Designing a nanobody against a CopY family regulator

The target was a CopY family transcriptional regulator from Eubacteriales, or possibly one domain of it. The site lay across its strands and the neighbouring loops and helices.

Target sequence: MGNNDNIKRLPDAELEIMKELWAAGEPLTRPQLEQRLARKSWTSTTLLALLARLESKGFVSRQKQGKGYLYAAAVTRQEYLPVESRSALGRMFGGSARNLVAALAETHALSDTDIDELAAYLEQLRRKG

Starting nanobody: QVQLQESGGGLVQAGGSLRLSCTVSGRTGKYSWSGWFRQAAGKGREFVAAMNRSGELRYHTDSVKGRFTISKDSAKNTMYLQMNSLKPEDTAVYYCAHLQKPGNPFTSESYDNWGQGTQVTVSS

Backbone model:
């Protein structure tokens, strides 16, 4: 409870590990994580250091299994997304959701379908109060 | 204070099934966990399964994976452990537990509230 009031955005390397844990949907061994993150070319030492940071921050829990460990997400992607969204909004767009949408539209990152879905969702939010 | 009450234990033949229930009363934390642990005679408590409050994260120990399923019914404030293909080595007292503060859901020491336990006995 108190930890989530103080949860900060993760550095990119740590977030990459979380993305793999979320995608797996199950605990992974260090070799399994290394295989999933092979494109990063991290040493085992680097991966272990990043996992230790995530564990200290409460994002990862490890379970002893034989001589090694299984690593599991302890924070869901849904729990993390608002942290990332607020950080991006505040840092790059001055807290303005309009400016974020405008930037996406300017780069053609919003399809007509995206616009329709956003409009419908915003109407739903207004009705809820 | 969270209070827990298990039910559903009993005697079953190997290969059979049981469903354990755990009713959770009191205010649970947003990032809390609920779990099942078991204790065979003369042994310590071992992790069986755990689930976060939303149910999005669900973890099972390897020896029960594919046979046991943790689930919940939020409307009834009840957590379940569906136990299929039971084996004699599954014989134990099964405890439900609640982890109110952030912590490691695999470790019994992290959990701050426990039920009284329900006996599961699997005969050959």
């Amino acid at each position: 409870m108190g930890n989530n009031d103080n949860i900060k955005r993760l550095p990119d390397a740590e977030l990459e590990i979380m993305k793999e844990l979320w995608a797996a949907g199950e605990p992974l061994t260090r070799p399994q994580l290394e295989q999933r993150l092979a494109r990063k070319s991290w040493t085992s030492t680097t991966l272990l250091a990043l996992l230790a940071r995530l564990e200290s921050k409460g994002f990862v829990s490890r379970q002893k299994q034989g001589k090694g460990y299984l690593y599991a997400a302890a924070v869901t992607r849904q729990e993390y997304l608002p942290v990332e969204s607020r950080s991006a909004l505040g840092r790059m767009f001055g807290g303005s959701a309009r400016n974020l949408v405008a930037a996406l539209a300017e780069t053609h990152a919003l399809s007509d379908t995206d616009i329709d879905e956003l409009a419908a969702y915003l109407e739903q939010l207004r009705r809820k109060g | 204070q969270v209070q827990l009450q298990e039910s559903g234990g009993g005697l079953v033949q190997a290969g059979g099934s049981l469903r354990l229930s755990c009713t959770v009363s009191g205010r649970t934390g947003k990032y809390s966990w609920s779990g099942w642990f078991r204790q065979a005679a003369g042994k310590g408590r071992e992790f069986v399964a755990a689930m976060n409050r939303s149910g999005e994260l669900r973890y099972h120990t390897d020896s029960v994976k594919g046979r046991f399923t943790i689930s919940k019914d939020s409307a009834k404030n009840t957590m379940y452990l569906q136990m299929n293909s039971l084996k004699p080595e599954d014989t134990a007292v099964y405890y439900c537990a609640h982890l109110q503060k952030p912590g490691n859901p695999f470790t019994s020491e992290s959990y701050d509230n426990w039920g009284q336990g329900t006996q599961v006995t699997v005969s050959s």

Numbering ran sequentially along each chain, not by an antibody scheme. All structures and outcomes came from computation, and none was measured in an experiment. Each mutant was made from, and compared with, the best design so far, called the template.

1. The first edit, Y59F, removed a hydroxyl group in CDR2. Tyr59 lay against the target's Pro27 and Ala72 and hydrogen-bonded to the backbone of its Ala73. Predicted binding was far weaker, and the mutant could not be placed reliably on the target. Since phenylalanine kept the ring, the missing hydrogen bond was the likely cause.

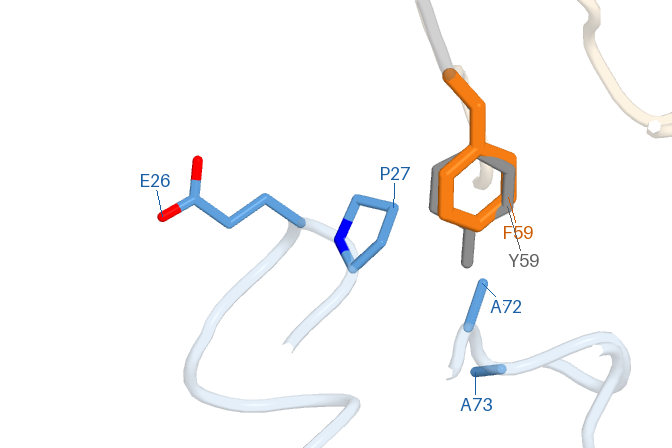
Y59F laid onto the template's pose near Pro27, Ala72 and Ala73, with the old side chain gray, the new one orange and target residues blue. These views use one predicted model apiece and draw its polar contacts as dashes; the discussion ignores those that don't recur across predictions.

2. In CDR3, N104H replaced an asparagine that touched the target's Ser61 and hydrogen-bonded to its Arg62 backbone. Predicted binding became stronger, and this mutant became the template. His104 instead met the target's Glu55 and bonded to its backbone, which the larger polar side chain perhaps reached more easily. Elsewhere, the binder's Tyr31 gained contact with target Asn6, and the binder's His60 backbone bonded to target Gln63. The binder's Leu57 and Asp62 let go of target Ala73 and Gln65, respectively.

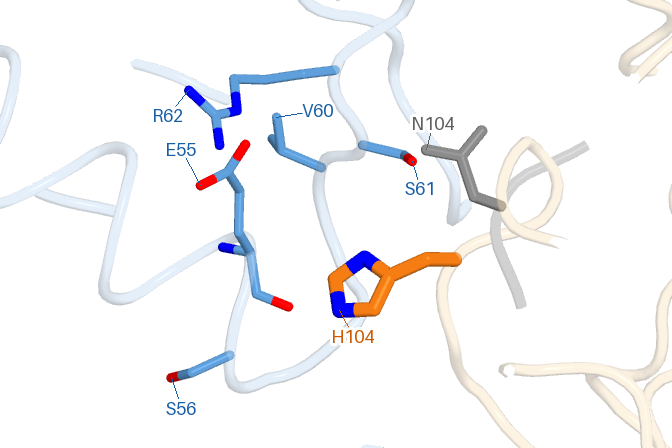
N104H with the target's Glu55, Ser61 and Arg62.

3. E56T and Y59W came together in CDR2. Glu56 rested on the target's Thr76, while Tyr59 still met the target's Pro27, Ala72 and Ala73. The pair made predicted binding much weaker and left no dependable bound arrangement. Tryptophan was bulkier and, like phenylalanine, lacked the hydroxyl, but its effect could not be separated from that of E56T.

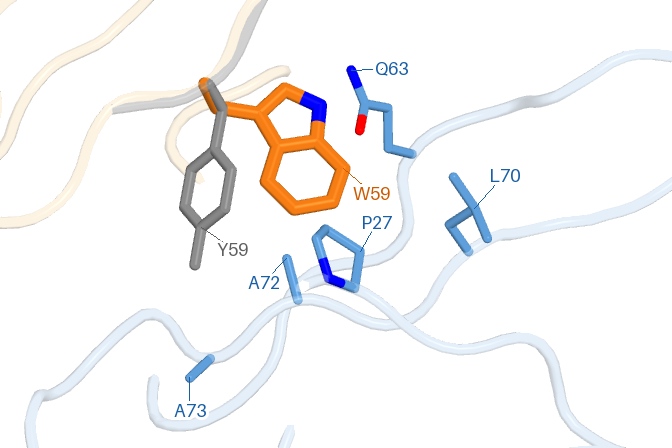
Y59W overlaid on the template's pose, beside the target's Pro27, Ala72 and Ala73.

4. This mutant combined N52Q in CDR2 with F106N in CDR3. Asn52 only grazed the target's Thr76 and Glu79, whereas Phe106 covered the target's Ser61, Arg62, Gln63 and Ala72. Binding was predicted to be far weaker, and the nanobody's position became uncertain. A small polar amide probably could not cover the strands as the ring had, although the longer side chain at 52 may also have mattered.

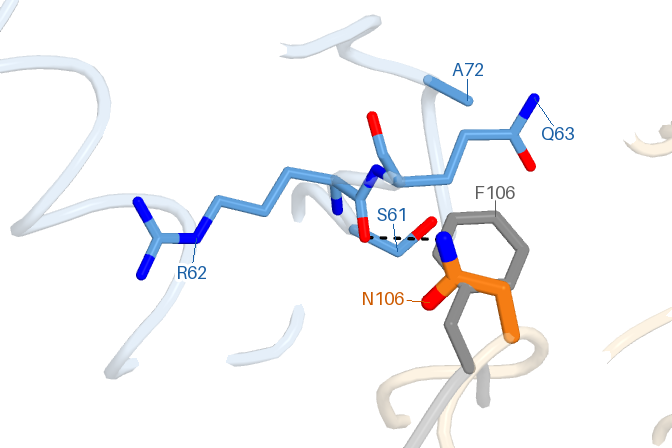
F106N beside the target's Ser61, Arg62, Gln63 and Ala72.

5. Next came Y31F in CDR1 and K101P in CDR3. Tyr31 leaned on the target's Asn6, Ile7 and Glu79, and Lys101 just brushed the target's Asp5. The result was much weaker predicted binding, with no trustworthy model of the complex. Proline may have distorted CDR3 by restricting its backbone, but neither edit was tested alone.

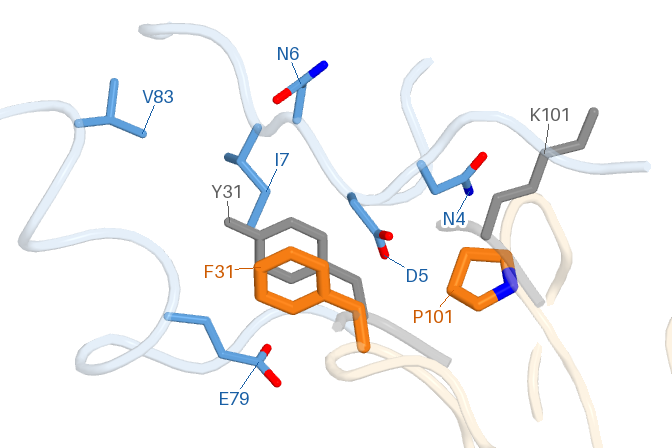
Y31F and K101P with the target's Asp5, Asn6, Ile7 and Glu79.

6. E56D and L57I altered neighbours in CDR2. Both old residues touched the target's Thr76, and Leu57 also met the target's Ala74. Predicted binding came out far weaker, and no new contacts could be assigned with confidence. A shorter acid may have fallen short of the target, or isoleucine's branch near the backbone may have fitted poorly.

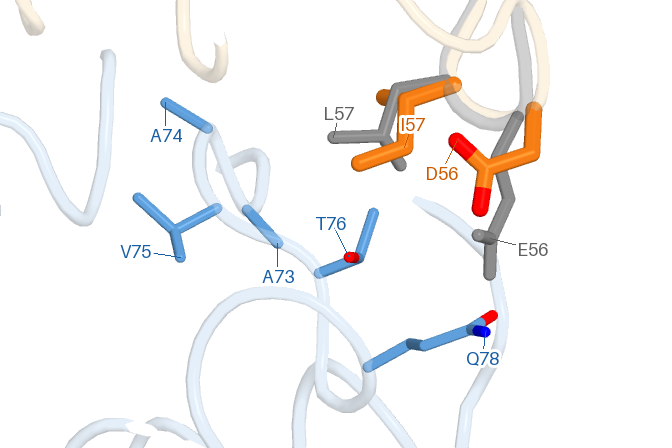
E56D and L57I laid onto the template's pose, near the target's Ala74 and Thr76.

7. Y31E put an acid in place of the CDR1 ring that contacted the target's Asn6, Ile7 and Glu79. This made predicted binding far weaker, and the mutant found no convincing placement. A negative charge plausibly suited neither the target's nonpolar Ile7 nor its like-charged Glu79.

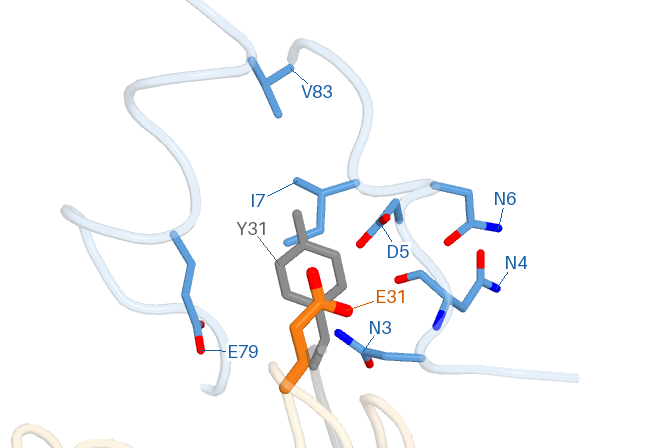
Y31E among the target's Asn6, Ile7 and Glu79.

8. With L57Y, an aromatic ring replaced the CDR2 leucine lying on the target's Ala74 and Thr76. Much weaker binding was predicted, with the bound geometry unresolved. Tyrosine was perhaps too large and rigid for a spot that accommodated leucine.

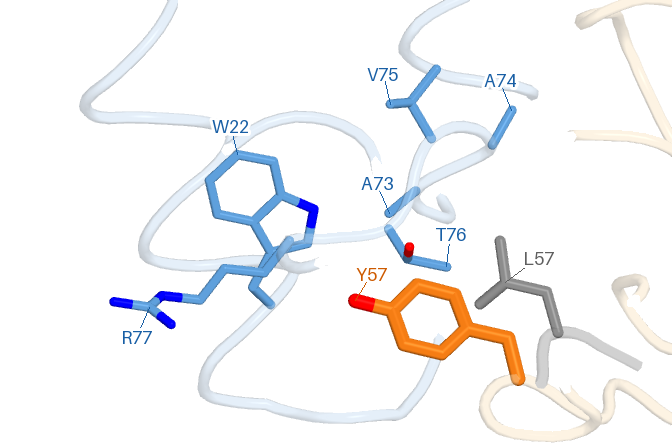
L57Y beside the target's Ala74, Val75 and Thr76.

9. Y59L placed an aliphatic side chain where the CDR2 tyrosine touched the target's Pro27 and Ala72 and bonded to its Ala73 backbone. Predicted binding was far weaker, and no reliable complex emerged. Leucine offered neither ring nor hydroxyl, and the absent hydroxyl was a likely weakness shared with phenylalanine and tryptophan.

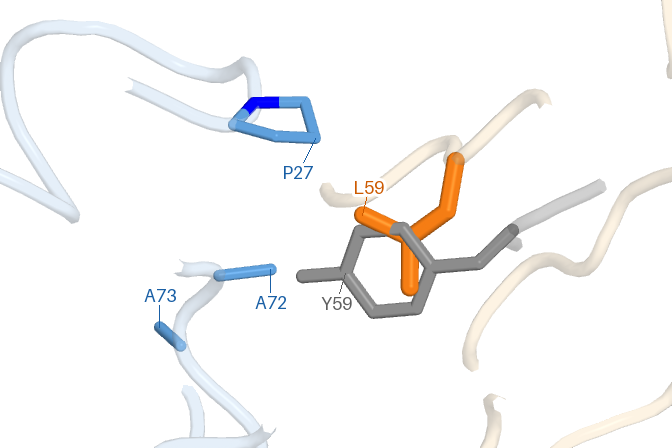
Y59L with the target's Pro27, Ala72 and Ala73.

10. P105V exchanged a CDR3 proline that sat against the target's Ser61. Stronger binding was predicted, so the edit joined N104H in the template. Val105 kept that contact and added a hydrogen bond from its own backbone to the same serine, plausibly because valine had the backbone NH that proline lacked. The binder's Trp33 also bonded to the target's Ala74 backbone, and the binder's Tyr31 and Leu57 reached target Asp5 and Ala73, respectively. The bond from binder His60 to target Gln63 disappeared.

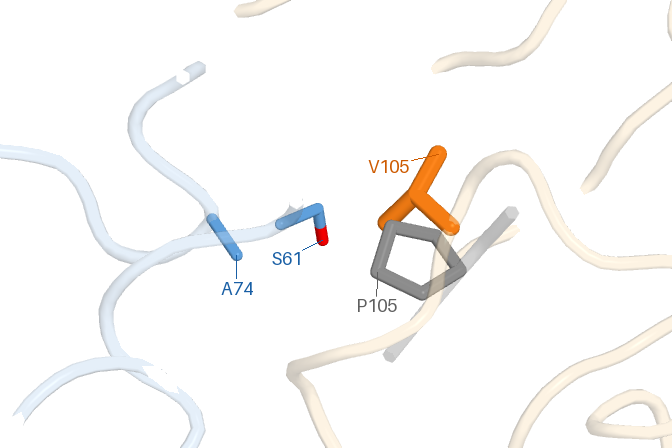
P105V near the target's Ser61 and Ala74.

11. R27Y changed a CDR1 arginine that had no lasting contact with the target. Predicted binding was about the same, and the edit was not kept. Tyrosine made no stable contact either, suggesting that this position lay outside the working interface.

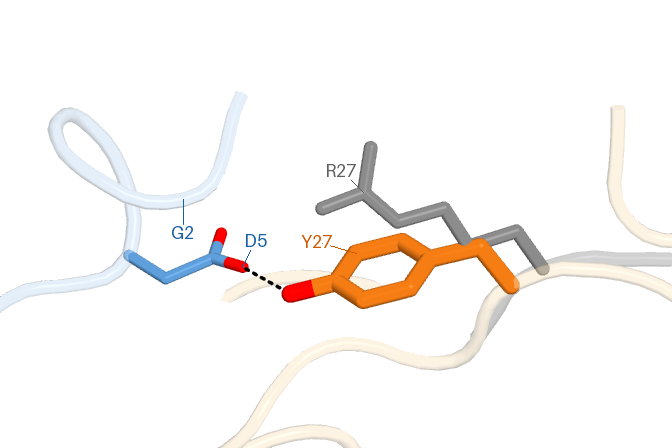
R27Y with the target's Gly2 and Asp5.

12. Y31R and N52R brought arginines into CDR1 and CDR2. In the template, Tyr31 touched the target's Asp5, Asn6, Ile7 and Glu79, and Asn52 now hydrogen-bonded to that glutamate. Predicted binding turned far weaker. Arg31 still met target Ile7 and Glu79 and bonded to the target's Asn4 backbone, while Arg52 formed a salt bridge with target Glu79 and bonded to the target's Ala74 backbone. However, the binder's Trp33 lost its bond to that alanine, and the binder's Leu57 and Pro102 left target Ala73 and Val75, respectively. The long charged side chains may have displaced more useful contacts than they supplied.

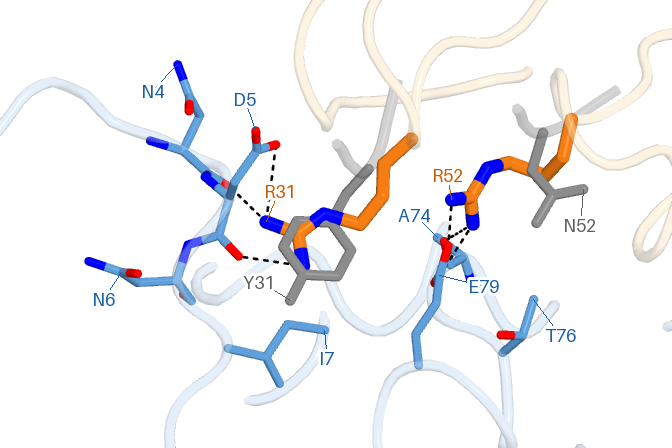
Y31R and N52R with the target's Asn4, Ile7, Ala74 and Glu79.

13. R27K kept the positive charge of the CDR1 arginine, which had no regular partner on the target. Predicted binding was essentially unchanged, and the template stayed as it was. Lysine likewise found no partner, consistent with a position that contributed little.

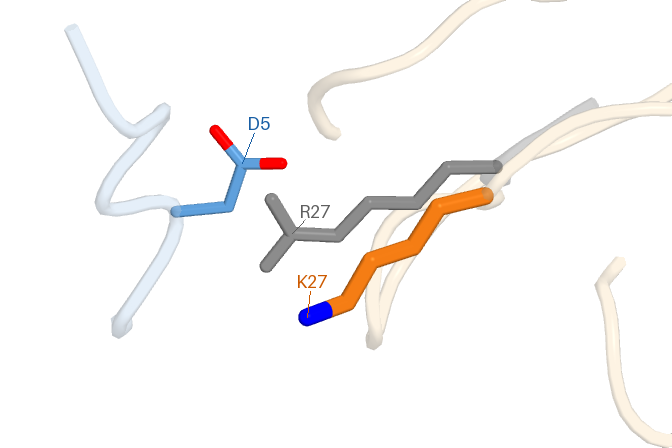
R27K with the target's Asp5.

14. Y31L in CDR1 was paired with H104N, which restored the starting residue in CDR3. Tyr31 lay against the target's Asp5, Asn6, Ile7 and Glu79, and His104 against the target's Glu55. Together the edits gave stronger predicted binding, and both entered the template. Leu31 touched target Asn4, Ile7 and Glu79, while Asn104 again met target Ser61 and bonded to the target's Arg62 backbone. The binder's Leu57, Pro102 and Gly103 lost their respective contacts with target Ala73, Val75 and Ser61. Leucine may have suited the nonpolar isoleucine, or asparagine, earlier bettered by histidine, may have fitted differently beside the binder's Val105. Neither edit could be credited alone.

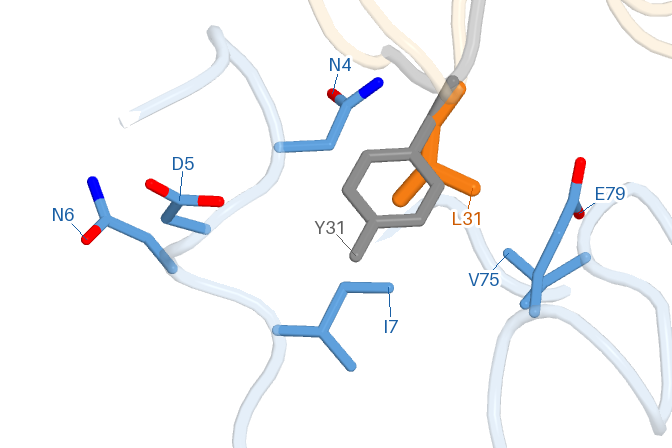
Y31L among the target's Asn4, Ile7 and Glu79.

15. Q100E added a negative charge in CDR3, where glutamine only skimmed the target's Asn3. Predicted binding hardly moved, and the edit was not carried forward. Glu100 hydrogen-bonded through its backbone to the target's Asn4, and the contacts did not explain why this brought no gain.

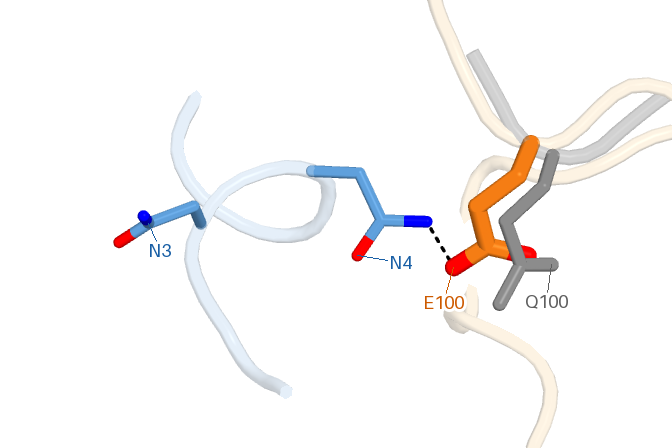
Q100E beside the target's Asn3 and Asn4.

The best design was mutant 14, which differed from the start only by Y31L and P105V. Its predicted binding was far stronger than that of the starting nanobody, and its interface was modelled with moderate confidence.

Final nanobody: QVQLQESGGGLVQAGGSLRLSCTVSGRTGKLSWSGWFRQAAGKGREFVAAMNRSGELRYHTDSVKGRFTISKDSAKNTMYLQMNSLKPEDTAVYYCAHLQKPGNVFTSESYDNWGQGTQVTVSS

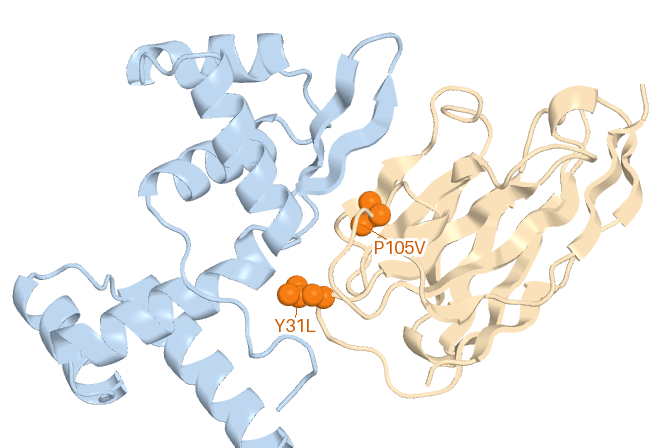
The final complex, with the target pale blue, the binder pale orange and the side chains from Y31L and P105V as orange spheres.

Overall, the predictions favored a binder that combined close nonpolar packing with hydrogen bonds to the target's backbone. In CDR2, they favored tyrosine at 59, its hydroxyl reaching target Ala73, and leucine at 57 against target Ala74 and Thr76. The binder's Trp33, Asn52, Glu56 and Asp62 met target Ala74, Glu79, Thr76 and Gln65, respectively, though none was edited alone. In CDR3, they favored valine over proline at 105, with a backbone able to bond to target Ser61. Position 104 took a hydrogen-bonding asparagine or histidine, and 106 probably needed its ring over the target's strands. At 31 in CDR1, the best design carried an uncharged, aliphatic leucine beside target Ile7.

The predictions argued against replacing the binder's Tyr59, or placing tyrosine at 57 or glutamate at 31. From paired edits only, they also disfavored arginines at 31 and 52, proline at 101, a small polar residue at 106, and even conservative swaps at 56 and 57. The edits tried at 27 and 100 made little predicted difference.